A nanobody against glucosamine 6-phosphate N-acetyltransferase

The surface we examined was a patch of helices and loops on glucosamine 6-phosphate N-acetyltransferase from Aspergillaceae. It mixed acidic side chains with prolines, valines and histidines, and our binder, a nanobody of 113 residues, covered it with all three CDRs and part of its framework. Every structure and outcome here was a computer's prediction of the interface, and none was measured at the bench.

The target sequence: MHPEITLHGPPGAAKLTRPTPSNPRPKDNPPLLTDALTVRNTVFIDEQGCSPESEIDEDDARSWHWVMYSSSRPGGEEDGGQGRKQDCEKEGVGKDEAVGVIRLVPPPHAPHEHHDISPAHAHTHTHTDNLNPVNDQVNDNIHSPVNQYDTIHEPYIKLTRVAVLPAYRGRNLGRKLVETAIDWARRNPGEIEHAYSRVVRGPEGLPDRDGGSGDVKWNGLVLVHAQVSVEGMYARLGFVTDEGMGRWHEEGIEHVGMWRRVDVVHES

The starting nanobody: QVQLQESGGGLVQPGGSLRLSCAASGTNSRIYAMGWYRQAPGKERELVASIVTYNVIYYAESVEGRFTISRDNVKNTLYLQMNSLKPEDTAMYYCRDLIRNSWGQGTQVTVSS

Predicted structure:
Amino acid sequence: MHPEITLHGPPGAAKLTRPTPSNPRPKDNPPLLTDALTVRNTVFIDEQGCSPESEIDEDDARSWHWVMYSSSRPGGEEDGGQGRKQDCEKEGVGKDEAVGVIRLVPPPHAPHEHHDISPAHAHTHTHTDNLNPVNDQVNDNIHSPVNQYDTIHEPYIKLTRVAVLPAYRGRNLGRKLVETAIDWARRNPGEIEHAYSRVVRGPEGLPDRDGGSGDVKWNGLVLVHAQVSVEGMYARLGFVTDEGMGRWHEEGIEHVGMWRRVDVVHES
Amino acid sequence: QVQLQESGGGLVQPGGSLRLSCAASGTNSRIYAMGWYRQAPGKERELVASIVTYNVIYYAESVEGRFTISRDNVKNTLYLQMNSLKPEDTAMYYCRDLIRNSWGQGTQVTVSS
């Protein structure tokens, strides 16, 4: 199986409509984004029980979206030899199925609001000064370079809405989606910086401050809010758990924050 | 959908102070990148101050040093502290969500002796 992954840039002011059984292909949605939202419905709403009302959020309009399509073909397992074989969909138009998605959100981001805030948990997790900060260097070097990041001031991208349909799991497709988004980001820092600049300067295009372009520079910092069940996948991709963010539940599913710095390709 | 409601405007003498508030409510209404705008009679709406992240803050030259923008994430409320007010600060003041491109209804500030 050789999945094809297609990028849709930020849809902007277009009002996205969530696909439903009564309106499965909303006519004003870009078709690729309808496919993305359909996968998100299946995984987050139908499987995980998340709220439909929060599925489309304020970040969708300004984000980059990838959709992975199954390249399933009748009897075709040797597709890898040609890659661009003849039109295998002659038997049925539009046979490719959207099977996975990932969304890349440019800075800025809403503050991470809350750890799990039980009194007992709060006492054990508020140990930045009690967890032997600098003098416990072995733990920092082995498990977490995250202490070196300025997560309050440094711009970062966030990978969100990462989903693979249940029938297609166990094939490293989630990893492939993450790698595809990261590779694009590494090669397109200007797009990320431009998106951030638009928020900082507003639609009016505020005058630059002293070296204002440096304020929006993205140096490869990436955040995920990973469901704990897939923390291991992100760890193998070079992400490191941020113990300072703690663990929290979103829609009944436990999450952790994880960071990675990627090398940015500068081709000004 | 976010709903933004400004308050705290009023009549004040030159040199006085006011604190404007903008409360956000609604589904998924958490604010973060926000701005204050103003529109004087017969003029275009202009950006006064914005806060994009904790420390990425902009002030128009005409208000720098006199106005302070801040945000309270617990109350989901944006503030503008206005000190040393001048007659030219007289305007309708609006808050704006810079991500959602949503506007409040405005609150009038009048600086007159």

Residue numbers run sequentially along each chain, with no antibody numbering scheme. A script chose the swaps. Each mutant was built on, and compared with, the best design so far, which we call the reference.

Mutant 1. We began in CDR2 with Tyr58→Ile, where the binder's tyrosine had rested against the target's Leu206. Once this swap was made, the predicted interaction was undermined, and the starting design remained the reference. The isoleucine touched the target's Val200 instead, and the binder's Tyr32 lost contact with the target's Pro111. A flat ring probably reached Leu206 more easily than a short, branched side chain could.

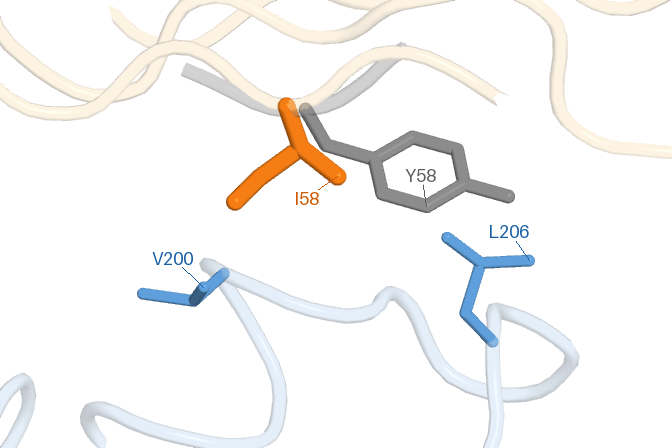
Tyr58→Ile beside the target's Val200 and Leu206, with the old side chain in gray, the new one in orange and target residues in blue, as in all the close-ups. Only one of the repeated predictions is pictured each time, with dashes for its possible hydrogen bonds; the text goes by what most predictions agree on, which may be fewer bonds.

Mutant 2. Also in CDR2 came Asn55→Thr. The asparagine had lain against the target's His153 and hydrogen-bonded to it. The computed verdict was essentially unchanged binding, so we kept the reference. Threonine packed against the target's Ile152 and His153 and bonded to the backbone of Ile152. One small polar residue had apparently replaced another, trading hydrogen bonds at little cost.

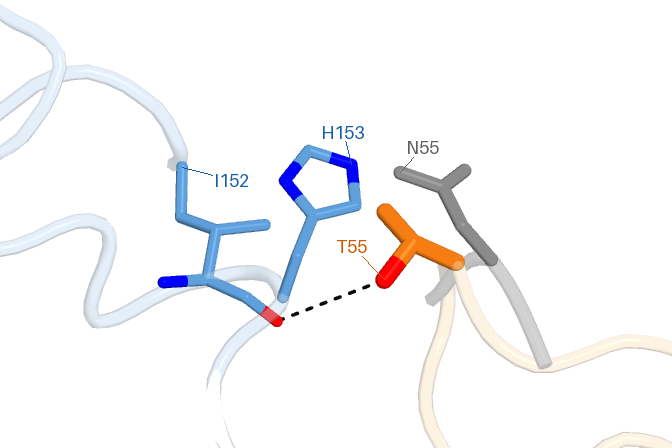
Asn55→Thr beside the target's Ile152 and His153.

Mutant 3. In CDR3 we tried Leu98→Phe, at a leucine that only grazed the target's Val199. With this swap applied, predicted binding was enhanced, and the mutant became the reference. The ring lay against the target's Val199, Gly202 and Pro203, although the binder's Tyr32 gave up its hydrogen bond to the target's Asp59. Glycine and proline offer a shallow surface well suited to an aromatic face, which likely explained the gain in this setting.

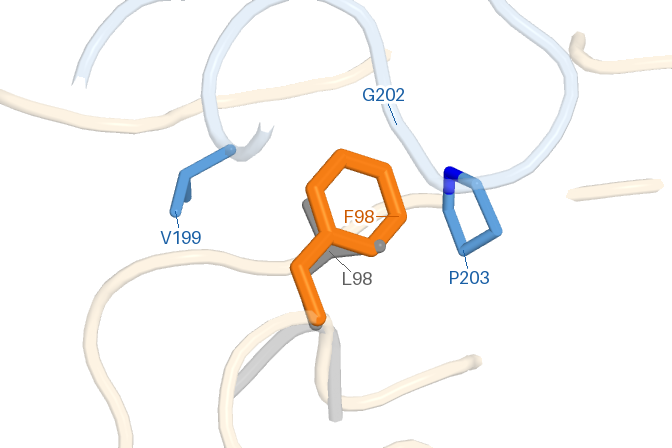
Leu98→Phe beside the target's Val199, Gly202 and Pro203.

Mutant 4. Nearby in CDR3 was Arg96→Lys. The arginine had leaned on the target's Pro203 and formed a salt bridge with its Glu204. With lysine, the binder was expected to bind less tightly, and the swap was dropped. The salt bridge disappeared, Pro203 was scarcely touched, and the binder shifted on the target. Positive charge alone seemed insufficient, perhaps because arginine's longer reach and broad guanidinium group served both partners at once.

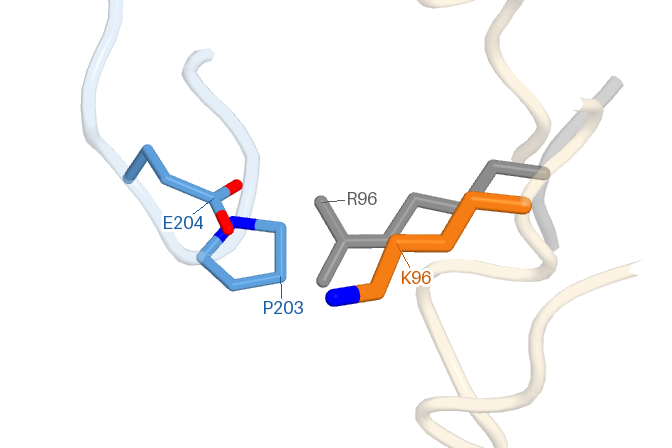
Arg96→Lys beside the target's Pro203 and Glu204.

Mutant 5. Back in CDR2, Thr53→Ile replaced a residue that just brushed the target's Pro108 and Tyr196. In this variant, predicted recognition of the target was about equal to that of the reference, which stayed in place. Isoleucine settled against Pro108. Elsewhere, the binder's Arg30 gained a hydrogen bond to the backbone of the target's Pro111, and its Leu47 met the target's Leu206. The contacts did not explain why these additions brought no benefit.

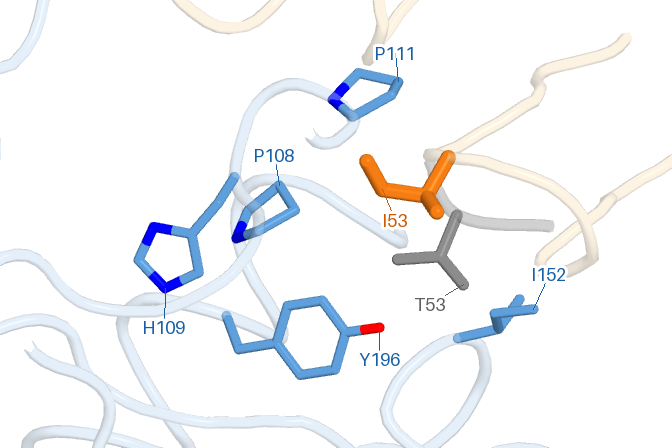
Thr53→Ile among the target's Pro108, Pro111, Ile152 and Tyr196.

Mutant 6. Next was Ile99→Thr in CDR3. This isoleucine had sat among the target's Glu58, Arg62, Pro108 and Val199. Once the swap was made, the modelled interaction was severely undermined, and we retained isoleucine. The binder could no longer be placed with confidence, leaving no new contacts to describe. Threonine is branched like isoleucine but smaller and polar, so the loss of nonpolar bulk was a plausible cause.

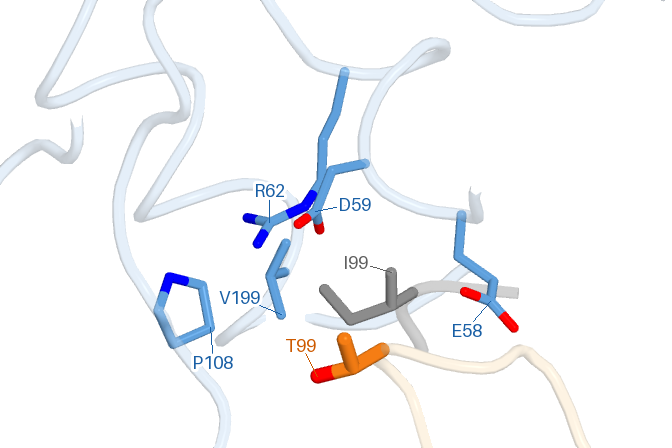
Ile99→Thr among the target's Glu58, Arg62, Pro108 and Val199.

Mutant 7. Ile99→Lys changed the same CDR3 residue, with the same four target neighbours. The computed verdict was greatly reduced binding, and the reference stood. Again no reliable binding arrangement emerged. The target's Glu58 might have looked like a partner for lysine, but its Arg62 lay there too, along with nonpolar proline and valine. Together, the two swaps suggested that this spot needed a compact hydrophobic side chain.

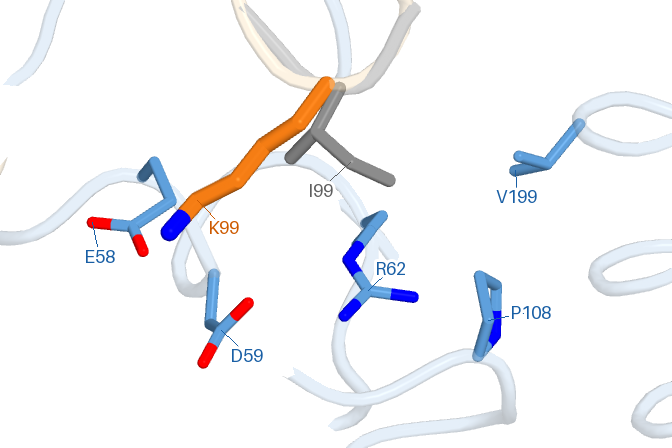
Ile99→Lys, with the variant laid onto the earlier design's pose, among the target's Glu58, Arg62, Pro108 and Val199.

Mutant 8. One residue back in CDR3, Phe98→Ile replaced the ring that covered the target's Val199, Gly202 and Pro203. With this swap applied, predicted binding was sharply reduced, so phenylalanine stayed. No trustworthy placement of the binder was found. Losing the ring could hardly be the whole story, since the starting design had docked with leucine here. Isoleucine branches right next to the backbone, and that may have crowded the loop.

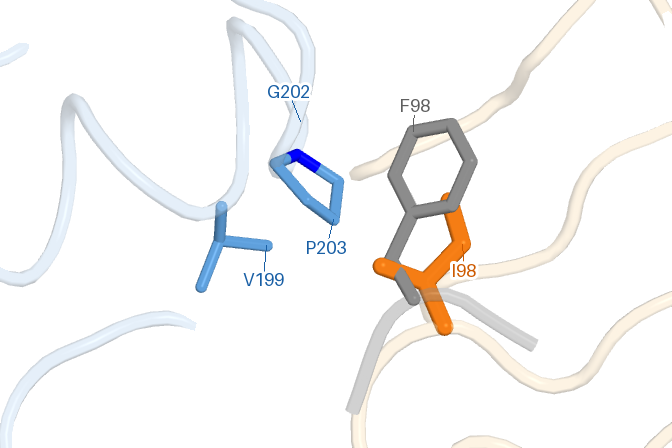
Phe98→Ile beside the target's Val199, Gly202 and Pro203.

Mutant 9. We returned to CDR2 for Val56→Phe, where the valine had touched only the target's Val200. With phenylalanine, the binder was expected to bind more tightly, and this mutant became the reference. The ring kept Val200 and also reached the target's Tyr196, Asp215 and Val216. The binder's Thr53 now packed against Tyr196 and hydrogen-bonded to it, and its Tyr37 gained packing against the target's Glu204, while its Phe98 lost the target's Val199. The larger side chain probably filled a mostly hydrophobic space that valine had left open.

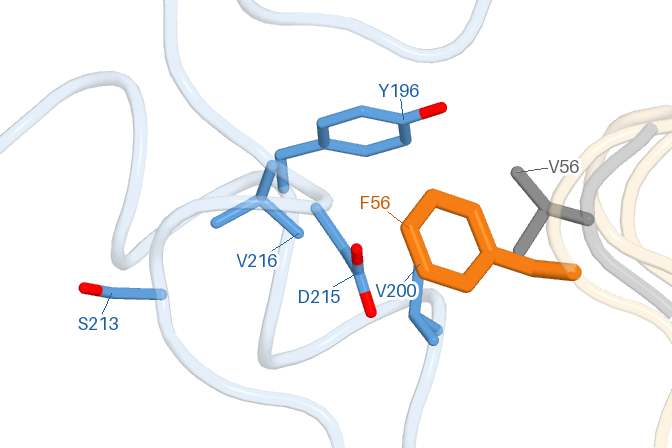
Val56→Phe among the target's Tyr196, Val200, Asp215 and Val216.

Mutant 10. Tyr58→His revisited the CDR2 tyrosine, which now lay against the target's Leu206 and Pro207. In this variant, computed recognition was roughly equal to that of the reference, and tyrosine was kept. Histidine held on to Leu206, though not Pro207. Set beside the earlier isoleucine, this suggested that a flat ring on Leu206 mattered more than the ring's exact identity.

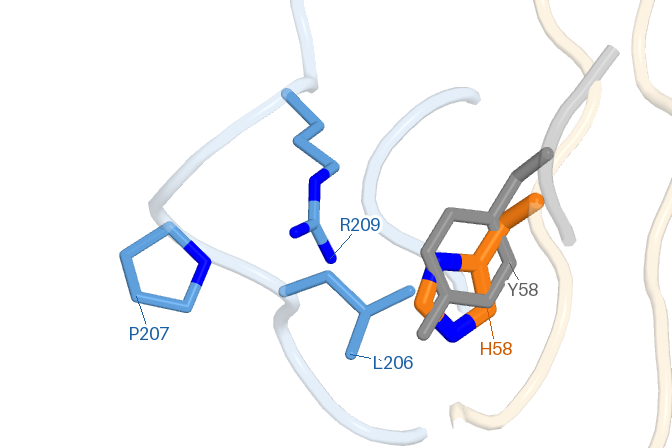
Tyr58→His beside the target's Leu206, Pro207 and Arg209.

Mutant 11. Phe98→Leu restored the original CDR3 residue, removing a ring that by now rested on only the target's Gly202 and Pro203. Once the swap was made, the predicted interaction was largely preserved, and the reference kept its phenylalanine. Leucine merely skimmed Pro203, but the binder's Tyr32 regained its bond to the target's Asp59, and its Leu47 touched the target's Glu204. The ring's earlier advantage seemed to depend on context, perhaps fading when it lost the target's Val199 after Phe56 entered the binder.

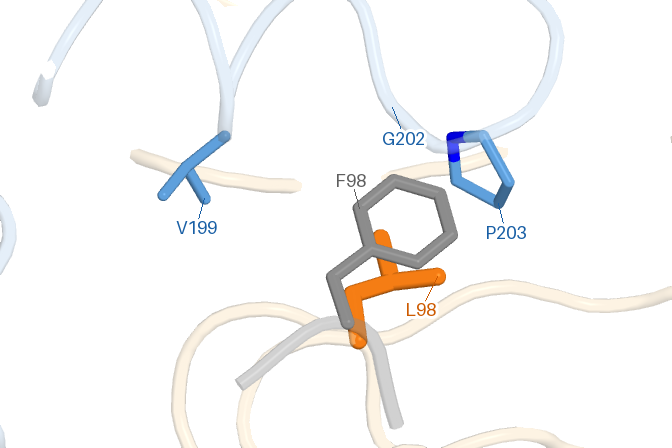
Phe98→Leu beside the target's Val199, Gly202 and Pro203.

Mutant 12. In CDR2, Phe56→Leu replaced the ring lodged among the target's Tyr196, Val200, Asp215 and Val216. The modelled verdict was reduced binding, and the swap was set aside. Leucine reached the first three but missed Val216. The binder's Thr53 lost both its packing and its hydrogen bond with Tyr196, and its Asn55 lost a bond to the backbone of the target's His153. The smaller side chain apparently filled the space less well and gave its neighbours less support.

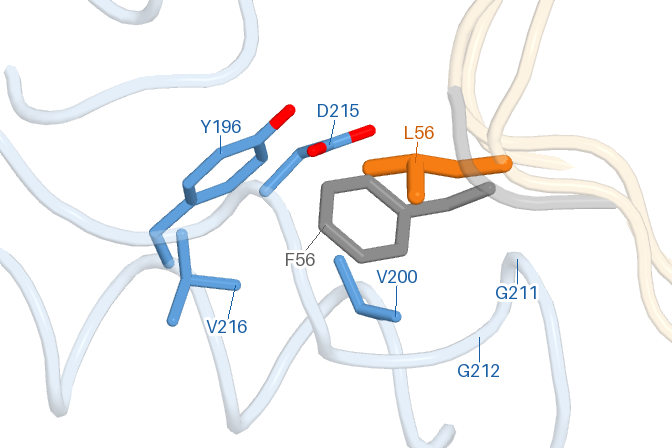
Phe56→Leu among the target's Tyr196, Val200, Asp215 and Val216.

Mutant 13. Phe56→Gly removed that same CDR2 side chain from its four target partners altogether. With this swap applied, binding was predicted to be reduced, so the reference was unchanged. Glycine made no lasting contact, and the binder moved. Its Thr53 now bonded to the target's Tyr196 through the backbone, in place of its earlier contacts there, and its Tyr54 found the target's Pro108 and Glu154, but its Tyr32 lost a hydrogen bond to the target's Arg62. The rearrangement presumably could not make up for the missing ring.

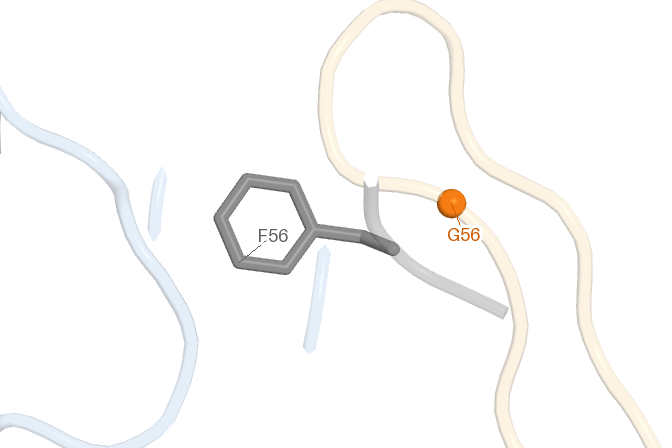
Phe56→Gly, with the old binder laid onto the new pose and no target residue near enough to be drawn.

Mutant 14. In CDR1 we tried Arg30→Lys. In the reference, this arginine touched the target's Ala110 and hydrogen-bonded to the backbone of its Pro111. With lysine, the binder was expected to bind about as tightly, and arginine stayed. Lysine made only glancing contact with the target's Ala110, Pro111 and Glu113. Since so little changed when those contacts loosened, they probably contributed little.

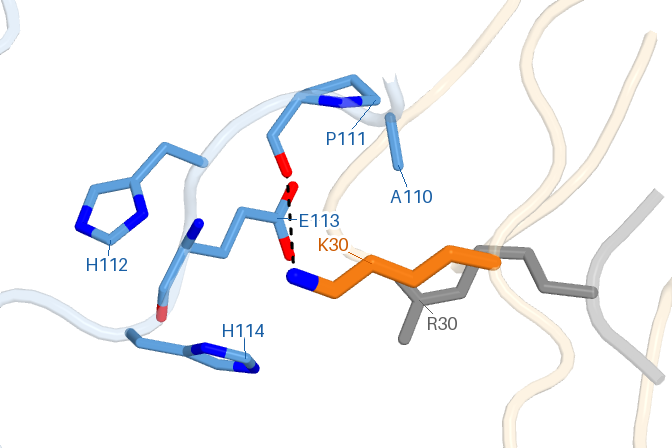
Arg30→Lys beside the target's Ala110, Pro111 and Glu113.

Mutant 15. Asn55→Arg changed the CDR2 residue that lay against the target's His153 and bonded to its backbone. In this variant, predicted recognition was improved over the reference, and the swap was carried forward. Arginine packed against His153 without the hydrogen bond, and the binder shifted. Its Thr53 gained the target's Pro108 but lost the bond to the target's Tyr196, while its Val52 let go of Pro108. A positive charge might have suited this acidic surface, but the arginine formed no salt bridge, and the contacts did not clearly explain the gain.

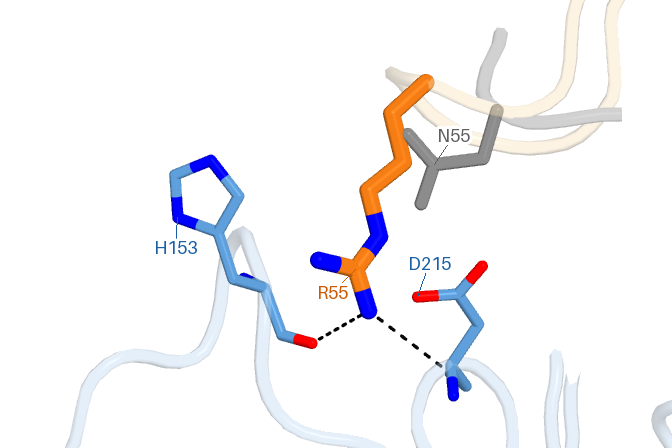
Asn55→Arg beside the target's His153 and Asp215.

That mutant was the best design overall. It carried Leu98→Phe, Val56→Phe and Asn55→Arg, had a confidently modelled interface, and was predicted to bind far better than the starting nanobody.

The final sequence: QVQLQESGGGLVQPGGSLRLSCAASGTNSRIYAMGWYRQAPGKERELVASIVTYRFIYYAESVEGRFTISRDNVKNTLYLQMNSLKPEDTAMYYCRDFIRNSWGQGTQVTVSS

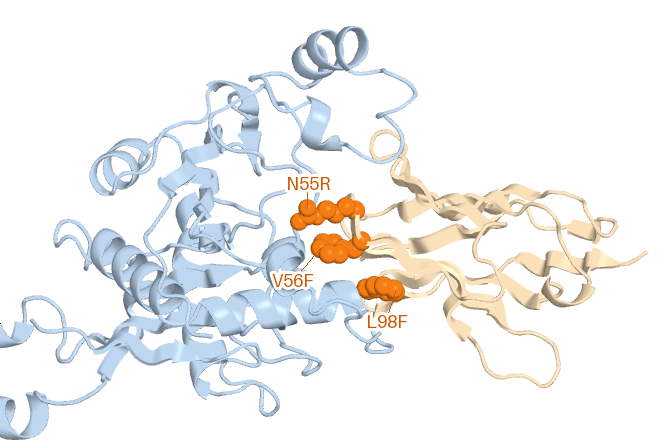
The whole final complex, with the target in pale blue, the binder in pale orange and the side chains that differ from the start as orange spheres.

So what did this target want from a binder? In CDR3, the predictions favored hydrophobic Ile99 against the target's Glu58, Arg62 and Val199, and Arg96 reaching the target's Pro203 and Glu204. At binder position 98 they favored phenylalanine over the target's Gly202 and Pro203, although leucine did about as well once Phe56 was present. In CDR2, they favored that large aromatic at 56, among the target's Tyr196, Val200, Asp215 and Val216, with arginine at 55 against the target's His153 and a flat ring at 58 on its Leu206.

Binder positions 30 and 53 each tolerated the one swap tried. The binder's Tyr32, Tyr37 and Arg100 also made polar contacts, with the target's Arg62, Glu204 and Glu58 respectively, but their importance went untested. Above all, the predictions argued against polar or charged side chains at binder position 99 and isoleucine at 98. They also disfavored lysine at 96, isoleucine at 58, and shrinking the side chain at 56.